Interviewer: Which surface does this antibody Fv cover on its target, a LAGLIDADG homing endonuclease domain-containing protein from candidate-phyla bacteria?

The target sequence: MQNKKQLKQSGSQLRHSTRKARGRTIPIVLSADYIVGLTDGEGSFSVYLNPPNKKYGSIHYRVQCRYYIKMREDNLPLLKKVQKFWGCGKNYFQKEYRKNQRDNYRFEIFNYQQLKDIVVPFFQKHPLESKRIKDFELFCKILNLALKKAHHTKSGLQKIKRLKEKMHN

The starting heavy and light chains: VH: EVQLVESGGGLMRPGGSLKLSCAASGFTISEYMMSWVRQTPEKRLEWVAYIGPPPEFIYYADTEKGRFTISRDNAKNTLYLQLSSLKIEDTAMYYCVRNGDEYFHMDYWGQGTSVTVSS VL: DIKMTQSPSSMYASLGERVTFTCKASQDIDDDLSWFQQRPGKSPKTLIYRASNLHDGVPSRFSGSGSGQDYSLTISSLEYEDMGVYFCLQNFNTKYTFGGGTKLELK

Structure prediction before any mutation:
Amino acid sequence: MQNKKQLKQSGSQLRHSTRKARGRTIPIVLSADYIVGLTDGEGSFSVYLNPPNKKYGSIHYRVQCRYYIKMREDNLPLLKKVQKFWGCGKNYFQKEYRKNQRDNYRFEIFNYQQLKDIVVPFFQKHPLESKRIKDFELFCKILNLALKKAHHTKSGLQKIKRLKEKMHN
Amino acid sequence: EVQLVESGGGLMRPGGSLKLSCAASGFTISEYMMSWVRQTPEKRLEWVAYIGPPPEFIYYADTEKGRFTISRDNAKNTLYLQLSSLKIEDTAMYYCVRNGDEYFHMDYWGQGTSVTVSS
Amino acid sequence: DIKMTQSPSSMYASLGERVTFTCKASQDIDDDLSWFQQRPGKSPKTLIYRASNLHDGVPSRFSGSGSGQDYSLTISSLEYEDMGVYFCLQNFNTKYTFGGGTKLELK
Repeated sequence: MQNKKQLKQSGSQLRHSTRKARGRTIPIVLSADYIVGLTDGEGSFSVYLNPPNKKYGSIHYRVQCRYYIKMREDNLPLLKKVQKFWGCGKNYFQKEYRKNQRDNYRFEIFNYQQLKDIVVPFFQKHPLESKRIKDFELFCKILNLALKKAHHTKSGLQKIKRLKEKMHN
Repeated sequence: EVQLVESGGGLMRPGGSLKLSCAASGFTISEYMMSWVRQTPEKRLEWVAYIGPPPEFIYYADTEKGRFTISRDNAKNTLYLQLSSLKIEDTAMYYCVRNGDEYFHMDYWGQGTSVTVSS
Repeated sequence: DIKMTQSPSSMYASLGERVTFTCKASQDIDDDLSWFQQRPGKSPKTLIYRASNLHDGVPSRFSGSGSGQDYSLTISSLEYEDMGVYFCLQNFNTKYTFGGGTKLELK
């Protein structure tokens, strides 16, 4: 319903918290270990394949690679700290229409360059511990192929499809 | 009030080195992404580098990689740009910029410090 | 790299006139577009961020619009103090890039 009010409050609250310090304070920046743990528990590396537009202006499949953390709406302050940690990405409100489900926020990074330059190197240096490491490895392979525009050929697209079929999400 | 005051510019010969400083006030520098942007004599704006809050992800423009080093001293609330192996093409006004909290857009600019490289 | 195109390099307008600046990105930048004003002899000043959000202290005669690859900045009624150069910037990619600027000159 009124996610605009929540966004305003959360935005104001976050800025206020980061400026509350007097004397020596502990920075309000999450640790690398915290981000690994949060991603192992709540994160996702996802790939979506979208066919070309039926209007004859588009002839290539589009490959969407996404790193995201989805949490109930009351966790927006934590997701804003996640956003500050990465120095990129955005928090999206996600209205839940299913019965007995709460509304969510999703922190998401989907820009190829940010994924290649920031997210992938981070998790290569700070490996995930859960079964998500397999999805991360497949995600990286697909991202590299997409950056080289491999999906613009039939054989390259088939290679990406085979890799995606191995992912659990 | 957010203020950014750059210093350390000057006239240099090619091959020289120079360290630019940016004194920040009205906010804690370690809590923000900070950028350097330069303006050429032709008045074009070029992003040079940024440094994020801890763990301090650092990125450089391709033409400056390997020659420039961005850093900060949180105790002095000061951002730095070390310029090395200066070229005539590095002649510009250098601006210190704070990036915004939520969207990392450039929200506050300093007054600039001038770097001139000539033989 | 994402190329940001502003044209023309100069435009002329009279006081009170509605003025529109355009900026085109070489790809979709998901509204990660800012506008800056640089008055003669001054540093740049942020006017608009995220395509349409007015930065604090910026007069309401300024507005931003657009999406995808095509963005505009509008001054609803030109004032004398609005003379200067207007730049756009994308911060969608890791490497930020500026447009070449449009100089606003008074007739």

Designer: It covers two helices and the neighbouring loops and strand. Target F85, W86, I118 and F122 form a hydrophobic patch, with charged K80, K84, K90 and D117 nearby. Numbering is sequential along each chain. All structures and effects here are model predictions, plausible but untested by experiment.

Interviewer: What does heavy-chain S30->A do?

Designer: It is predicted to be harmless, ranking about level. Neither residue at this CDR-H1 position holds a steady target contact, so the hydroxyl seems dispensable. The starting design remains the parent sequence.

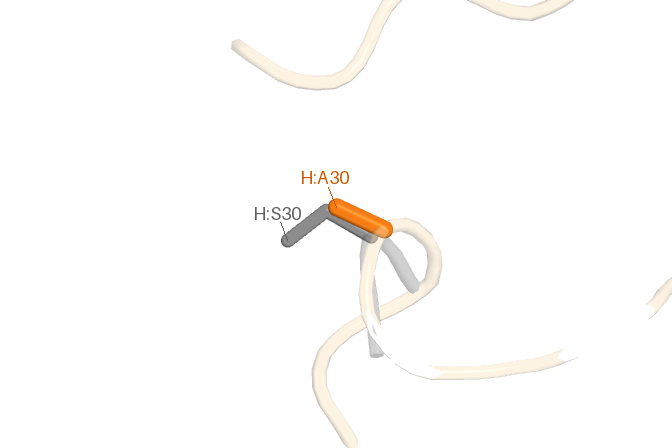
Heavy-chain S30->A has no target residue near enough to draw; close-ups show old side chains in gray, new ones in orange and target residues in blue. In every panel, a dashed line is a polar contact in that particular model; some don't hold up in repeat predictions, and the text doesn't count them.

Interviewer: And heavy-chain F57->S + D101->G?

Designer: This variant ranks far worse and is dropped. In the parent sequence, F57 in CDR-H2 rests against the target's hydrophobic patch, and D101 in CDR-H3 forms a salt bridge with target K84. Both side chains are gone, and the model cannot place the variant reliably. Either loss could be responsible.

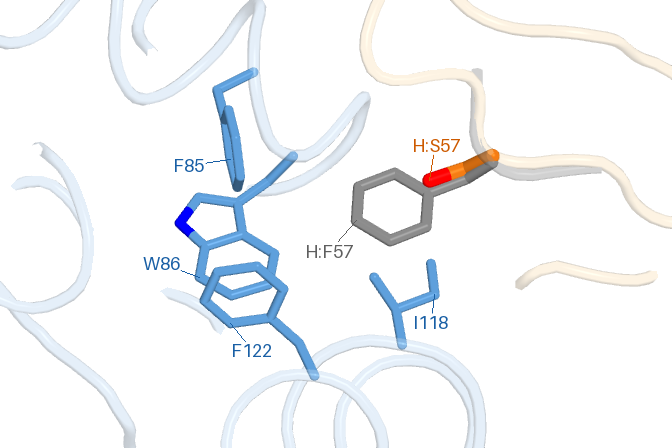
Heavy-chain F57->S, overlaid on the parent pose, with target F85, W86, I118 and F122.

Interviewer: What about heavy-chain P55->D + light-chain T94->I?

Designer: Predicted affinity increases, making this the new parent sequence. In CDR-L3, I94 trades a hydrogen bond to target D117 for nonpolar contact with Q113, Q114, D117 and I118. In CDR-H2, D55 gives up proline's contact with target F85, but the pose shifts: heavy-chain P54 reaches F85, and E56 hydrogen-bonds to target H126. Broader packing may help, though neither substitution is isolated.

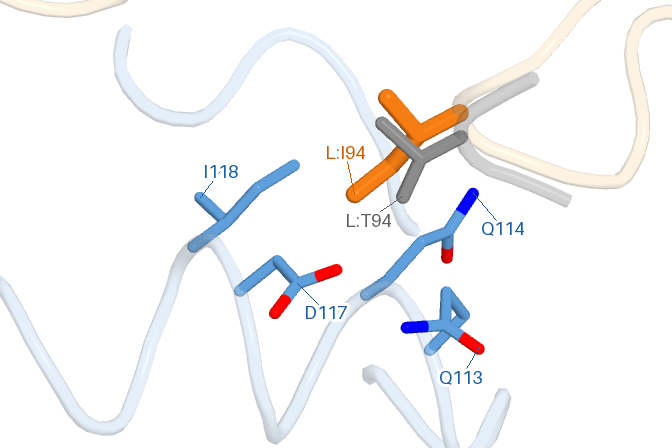
Light-chain T94->I with target Q113, Q114, D117 and I118.

Interviewer: How does heavy-chain P53->D + D101->S fare?

Designer: It is predicted to bind far worse, so it is discarded. P53 in CDR-H2 lies against target V29 and K84, where burying a carboxylate could be costly, and serine cannot keep D101's salt bridge. With no dependable pose, both explanations are tentative.

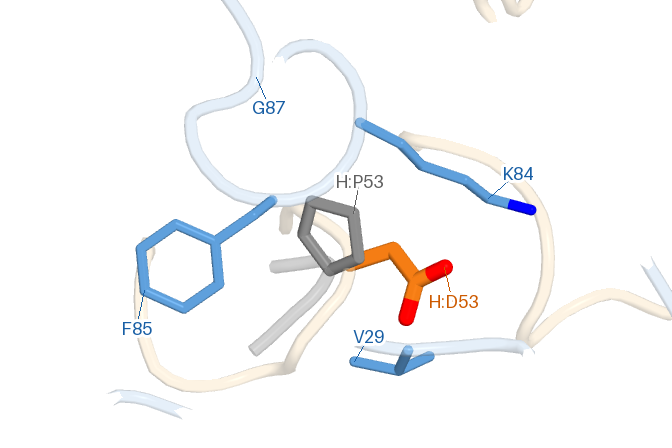
Heavy-chain P53->D with target V29, K84, F85 and G87.

Interviewer: Suppose we take heavy-chain P54->Y + F57->V?

Designer: That is predicted to impair binding severely, and the parent sequence stays. The pose moves, and Y54 contacts target F85 and F122 instead of V29 and F85. V57 only grazes target F85 and W86 and loses F122. A neighbouring ring apparently cannot replace F57, although tyrosine may bring its own cost.

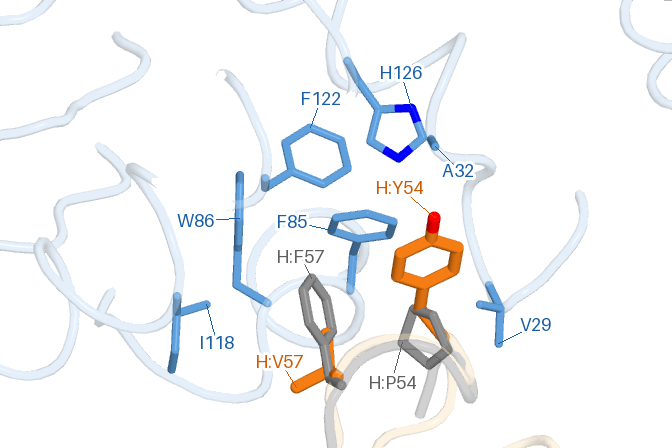
Heavy-chain P54->Y + F57->V with target V29, A32, F85, W86, I118, F122 and H126.

Interviewer: What happens with heavy-chain Y59->H?

Designer: It ranks better and is carried forward. This CDR-H2 tyrosine hydrogen-bonds to the backbone of target D117 and touches I118, whereas the smaller histidine just brushes both in a shifted pose. The contacts do not explain the gain.

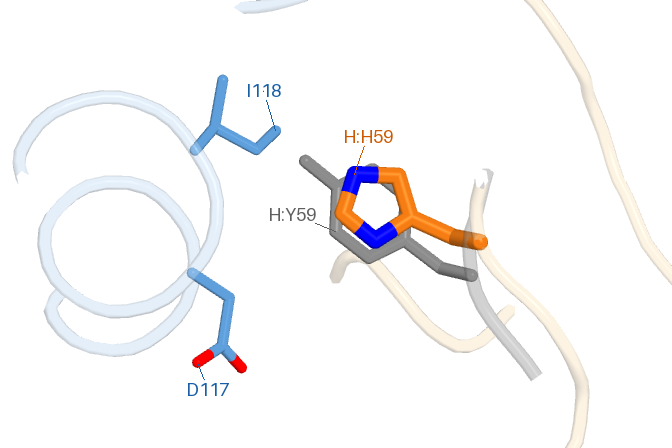
Heavy-chain Y59->H with target D117 and I118.

Interviewer: And heavy-chain P54->F + E102->K?

Designer: Predicted affinity decreases sharply, so neither is kept. The variant's placement is uncertain. Phenylalanine may crowd the spot where P54 meets target V29 and F85. E102 in CDR-H3 hydrogen-bonds through its backbone to target Q83, and a lysine there might be repelled by nearby target K80.

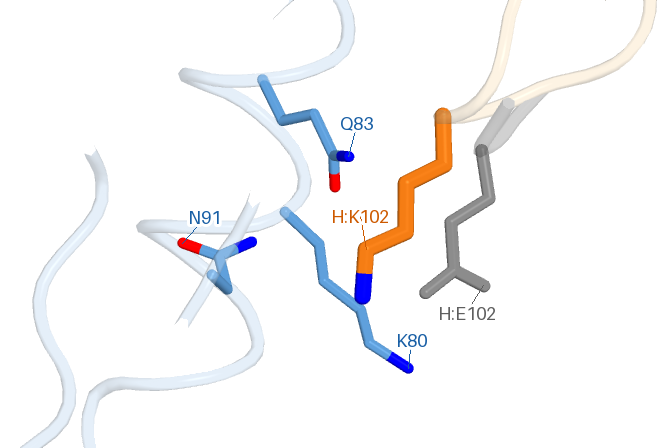
Heavy-chain E102->K, overlaid on the parent pose, with target K80, Q83 and N91.

Interviewer: What does light-chain F92->R do?

Designer: It is predicted to be very harmful and is rejected. F92 in CDR-L3 lies against target N111 and makes a backbone hydrogen bond to Q114. The model finds no convincing arrangement with arginine, perhaps because a flexible cation near target K90 poorly replaces a flat, nonpolar ring.

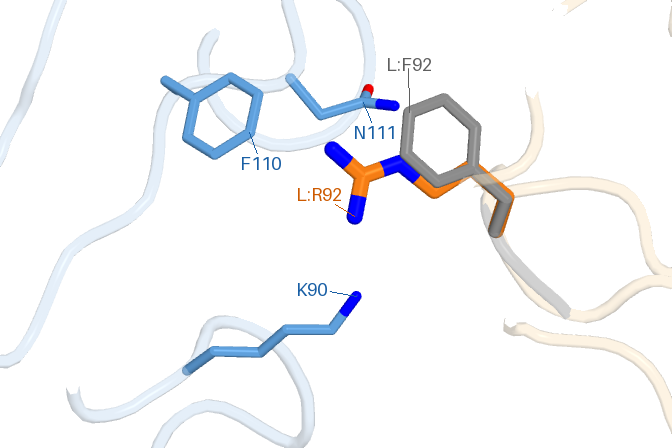
Light-chain F92->R, overlaid on the parent pose, with target K90, F110 and N111.

Interviewer: How about heavy-chain P54->S?

Designer: It ranks worse, so proline stays. Serine scarcely reaches target V29 and F85, which proline contacts well, and heavy-chain E56 loses contact with target F122. Proline probably supplies both a compact nonpolar surface and a rigid loop.

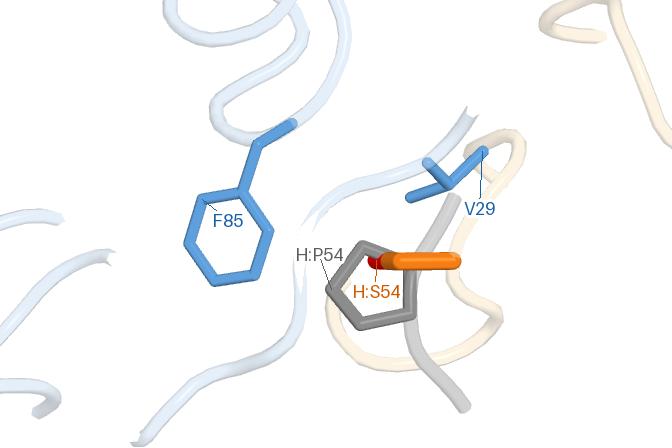
Heavy-chain P54->S with target V29 and F85.

Interviewer: And heavy-chain P53->A + light-chain I94->R?

Designer: The pair is predicted to impair binding and is set aside. A53 keeps target V29 but loses K84. R94 gains a salt bridge with target D117 while losing Q114 and I118, and light-chain N93 loses its hydrogen bond to target N111. The charge pair seems insufficient to offset these losses.

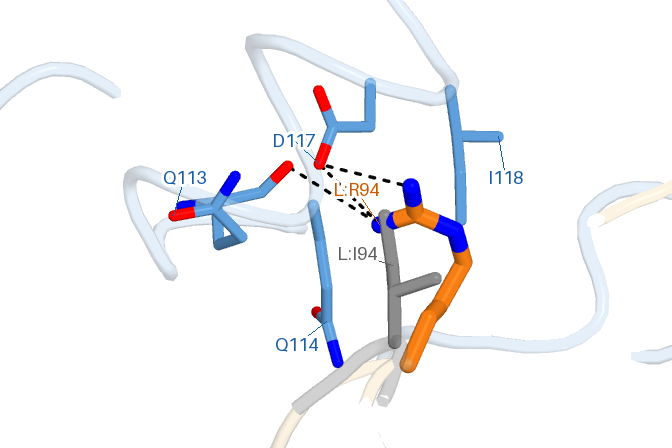
Light-chain I94->R with target Q113, Q114, D117 and I118.

Interviewer: What about heavy-chain S30->A + P53->V?

Designer: This is predicted to improve binding and becomes the parent sequence. A30 loses serine's faint contact with target V29, V53 retains proline's contacts with V29 and K84, and light-chain F92 gains a backbone hydrogen bond to target N111. Since S30->A alone was neutral in the starting design, valine is the likelier contributor, possibly through a snugger fit.

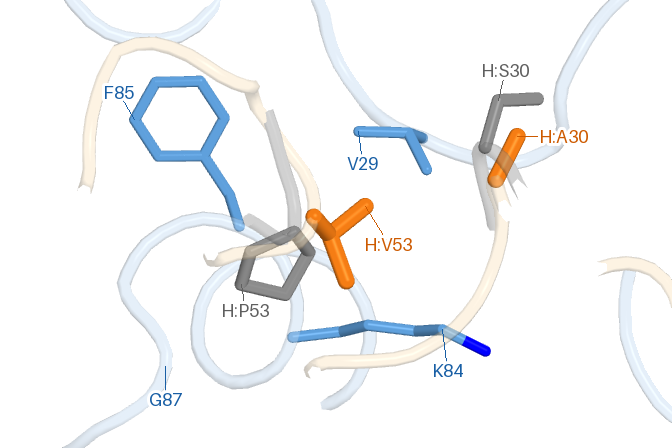
Heavy-chain S30->A + P53->V with target V29, K84, F85 and G87.

Interviewer: How does heavy-chain E31->R + V53->L compare?

Designer: It is predicted to bind worse and is not adopted. R31 in CDR-H1 keeps the backbone hydrogen bond to target K84 and adds contact with I28. L53 touches the same residues as valine, but heavy-chain E56 leaves target F122. Extra bulk or the charge reversal could be at fault; the contacts leave it open.

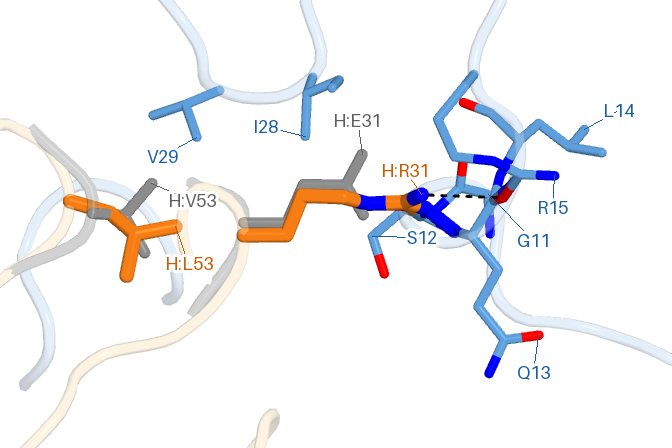
Heavy-chain E31->R + V53->L with target residues including R15, I28 and V29.

Interviewer: And heavy-chain M33->H?

Designer: Predicted affinity decreases, so methionine remains. In CDR-H1, M33 covers target G87, whereas histidine hydrogen-bonds to the backbone of K84. Heavy-chain E56 gains a salt bridge with target K125, but heavy-chain V53 and H59 and light-chain F92 lose packing contacts. Flexible methionine may fit better over a glycine than a rigid, polar ring does.

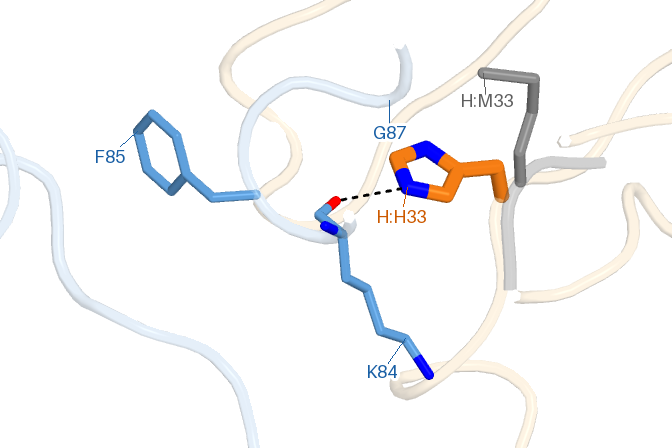
Heavy-chain M33->H with target K84, F85 and G87.

Interviewer: What about heavy-chain E102->A + light-chain I94->Y?

Designer: It ranks far worse and is dropped. A102 preserves the backbone hydrogen bond to target Q83 but removes a negative charge. Y94 hydrogen-bonds to target D117 yet loses Q114, I118 and the backbone bond to Q113. Light-chain F92 and N93 also lose their hydrogen bonds to target N111, suggesting that tyrosine disturbs CDR-L3, though alanine may contribute.

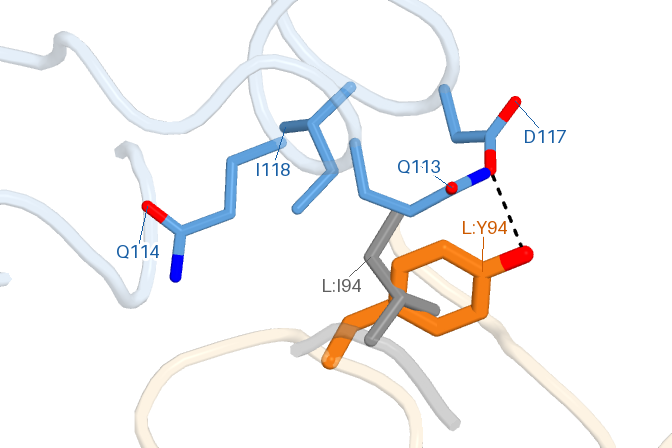
Light-chain I94->Y with target Q113, Q114, D117 and I118.

Interviewer: Which design comes out best overall?

Designer: The one carrying heavy-chain S30->A + P53->V + P55->D + Y59->H and light-chain T94->I. It ranks far better than the start, with a confidently modelled interface.

Its sequence: VH: EVQLVESGGGLMRPGGSLKLSCAASGFTIAEYMMSWVRQTPEKRLEWVAYIGVPDEFIHYADTEKGRFTISRDNAKNTLYLQLSSLKIEDTAMYYCVRNGDEYFHMDYWGQGTSVTVSS VL: DIKMTQSPSSMYASLGERVTFTCKASQDIDDDLSWFQQRPGKSPKTLIYRASNLHDGVPSRFSGSGSGQDYSLTISSLEYEDMGVYFCLQNFNIKYTFGGGTKLELK

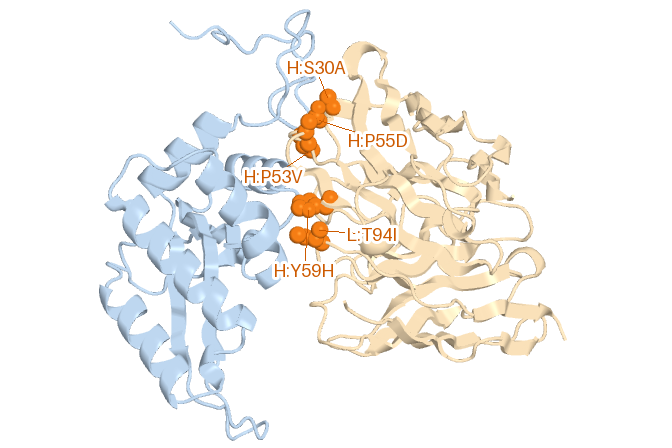
The final complex, with the target pale blue, the binder pale orange and side chains that differ from the start as orange spheres.

Interviewer: So what does this target want from a binder?

Designer: The predictions favor fitted nonpolar side chains bordered by acidic ones. On the heavy chain, that means aromatic F57 on the hydrophobic patch, compact V53 and P54 beside target V29 and F85, and M33 and F104 over target G87. On the light chain, it means aromatic F92 against target F110 and N111, and branched I94 reaching target I118. Heavy-chain D101 pairs with target K84, and light-chain D30 and D32, never varied, pair with target K90. Heavy-chain position 59 does better with histidine than tyrosine.

The predictions disfavor shrinking heavy-chain F57, replacing P54, stripping the CDR-H3 acids, or putting arginine in place of light-chain F92 or I94, though much of that evidence comes from paired substitutions. In these models, a new hydrogen bond or salt bridge does not make up for lost packing.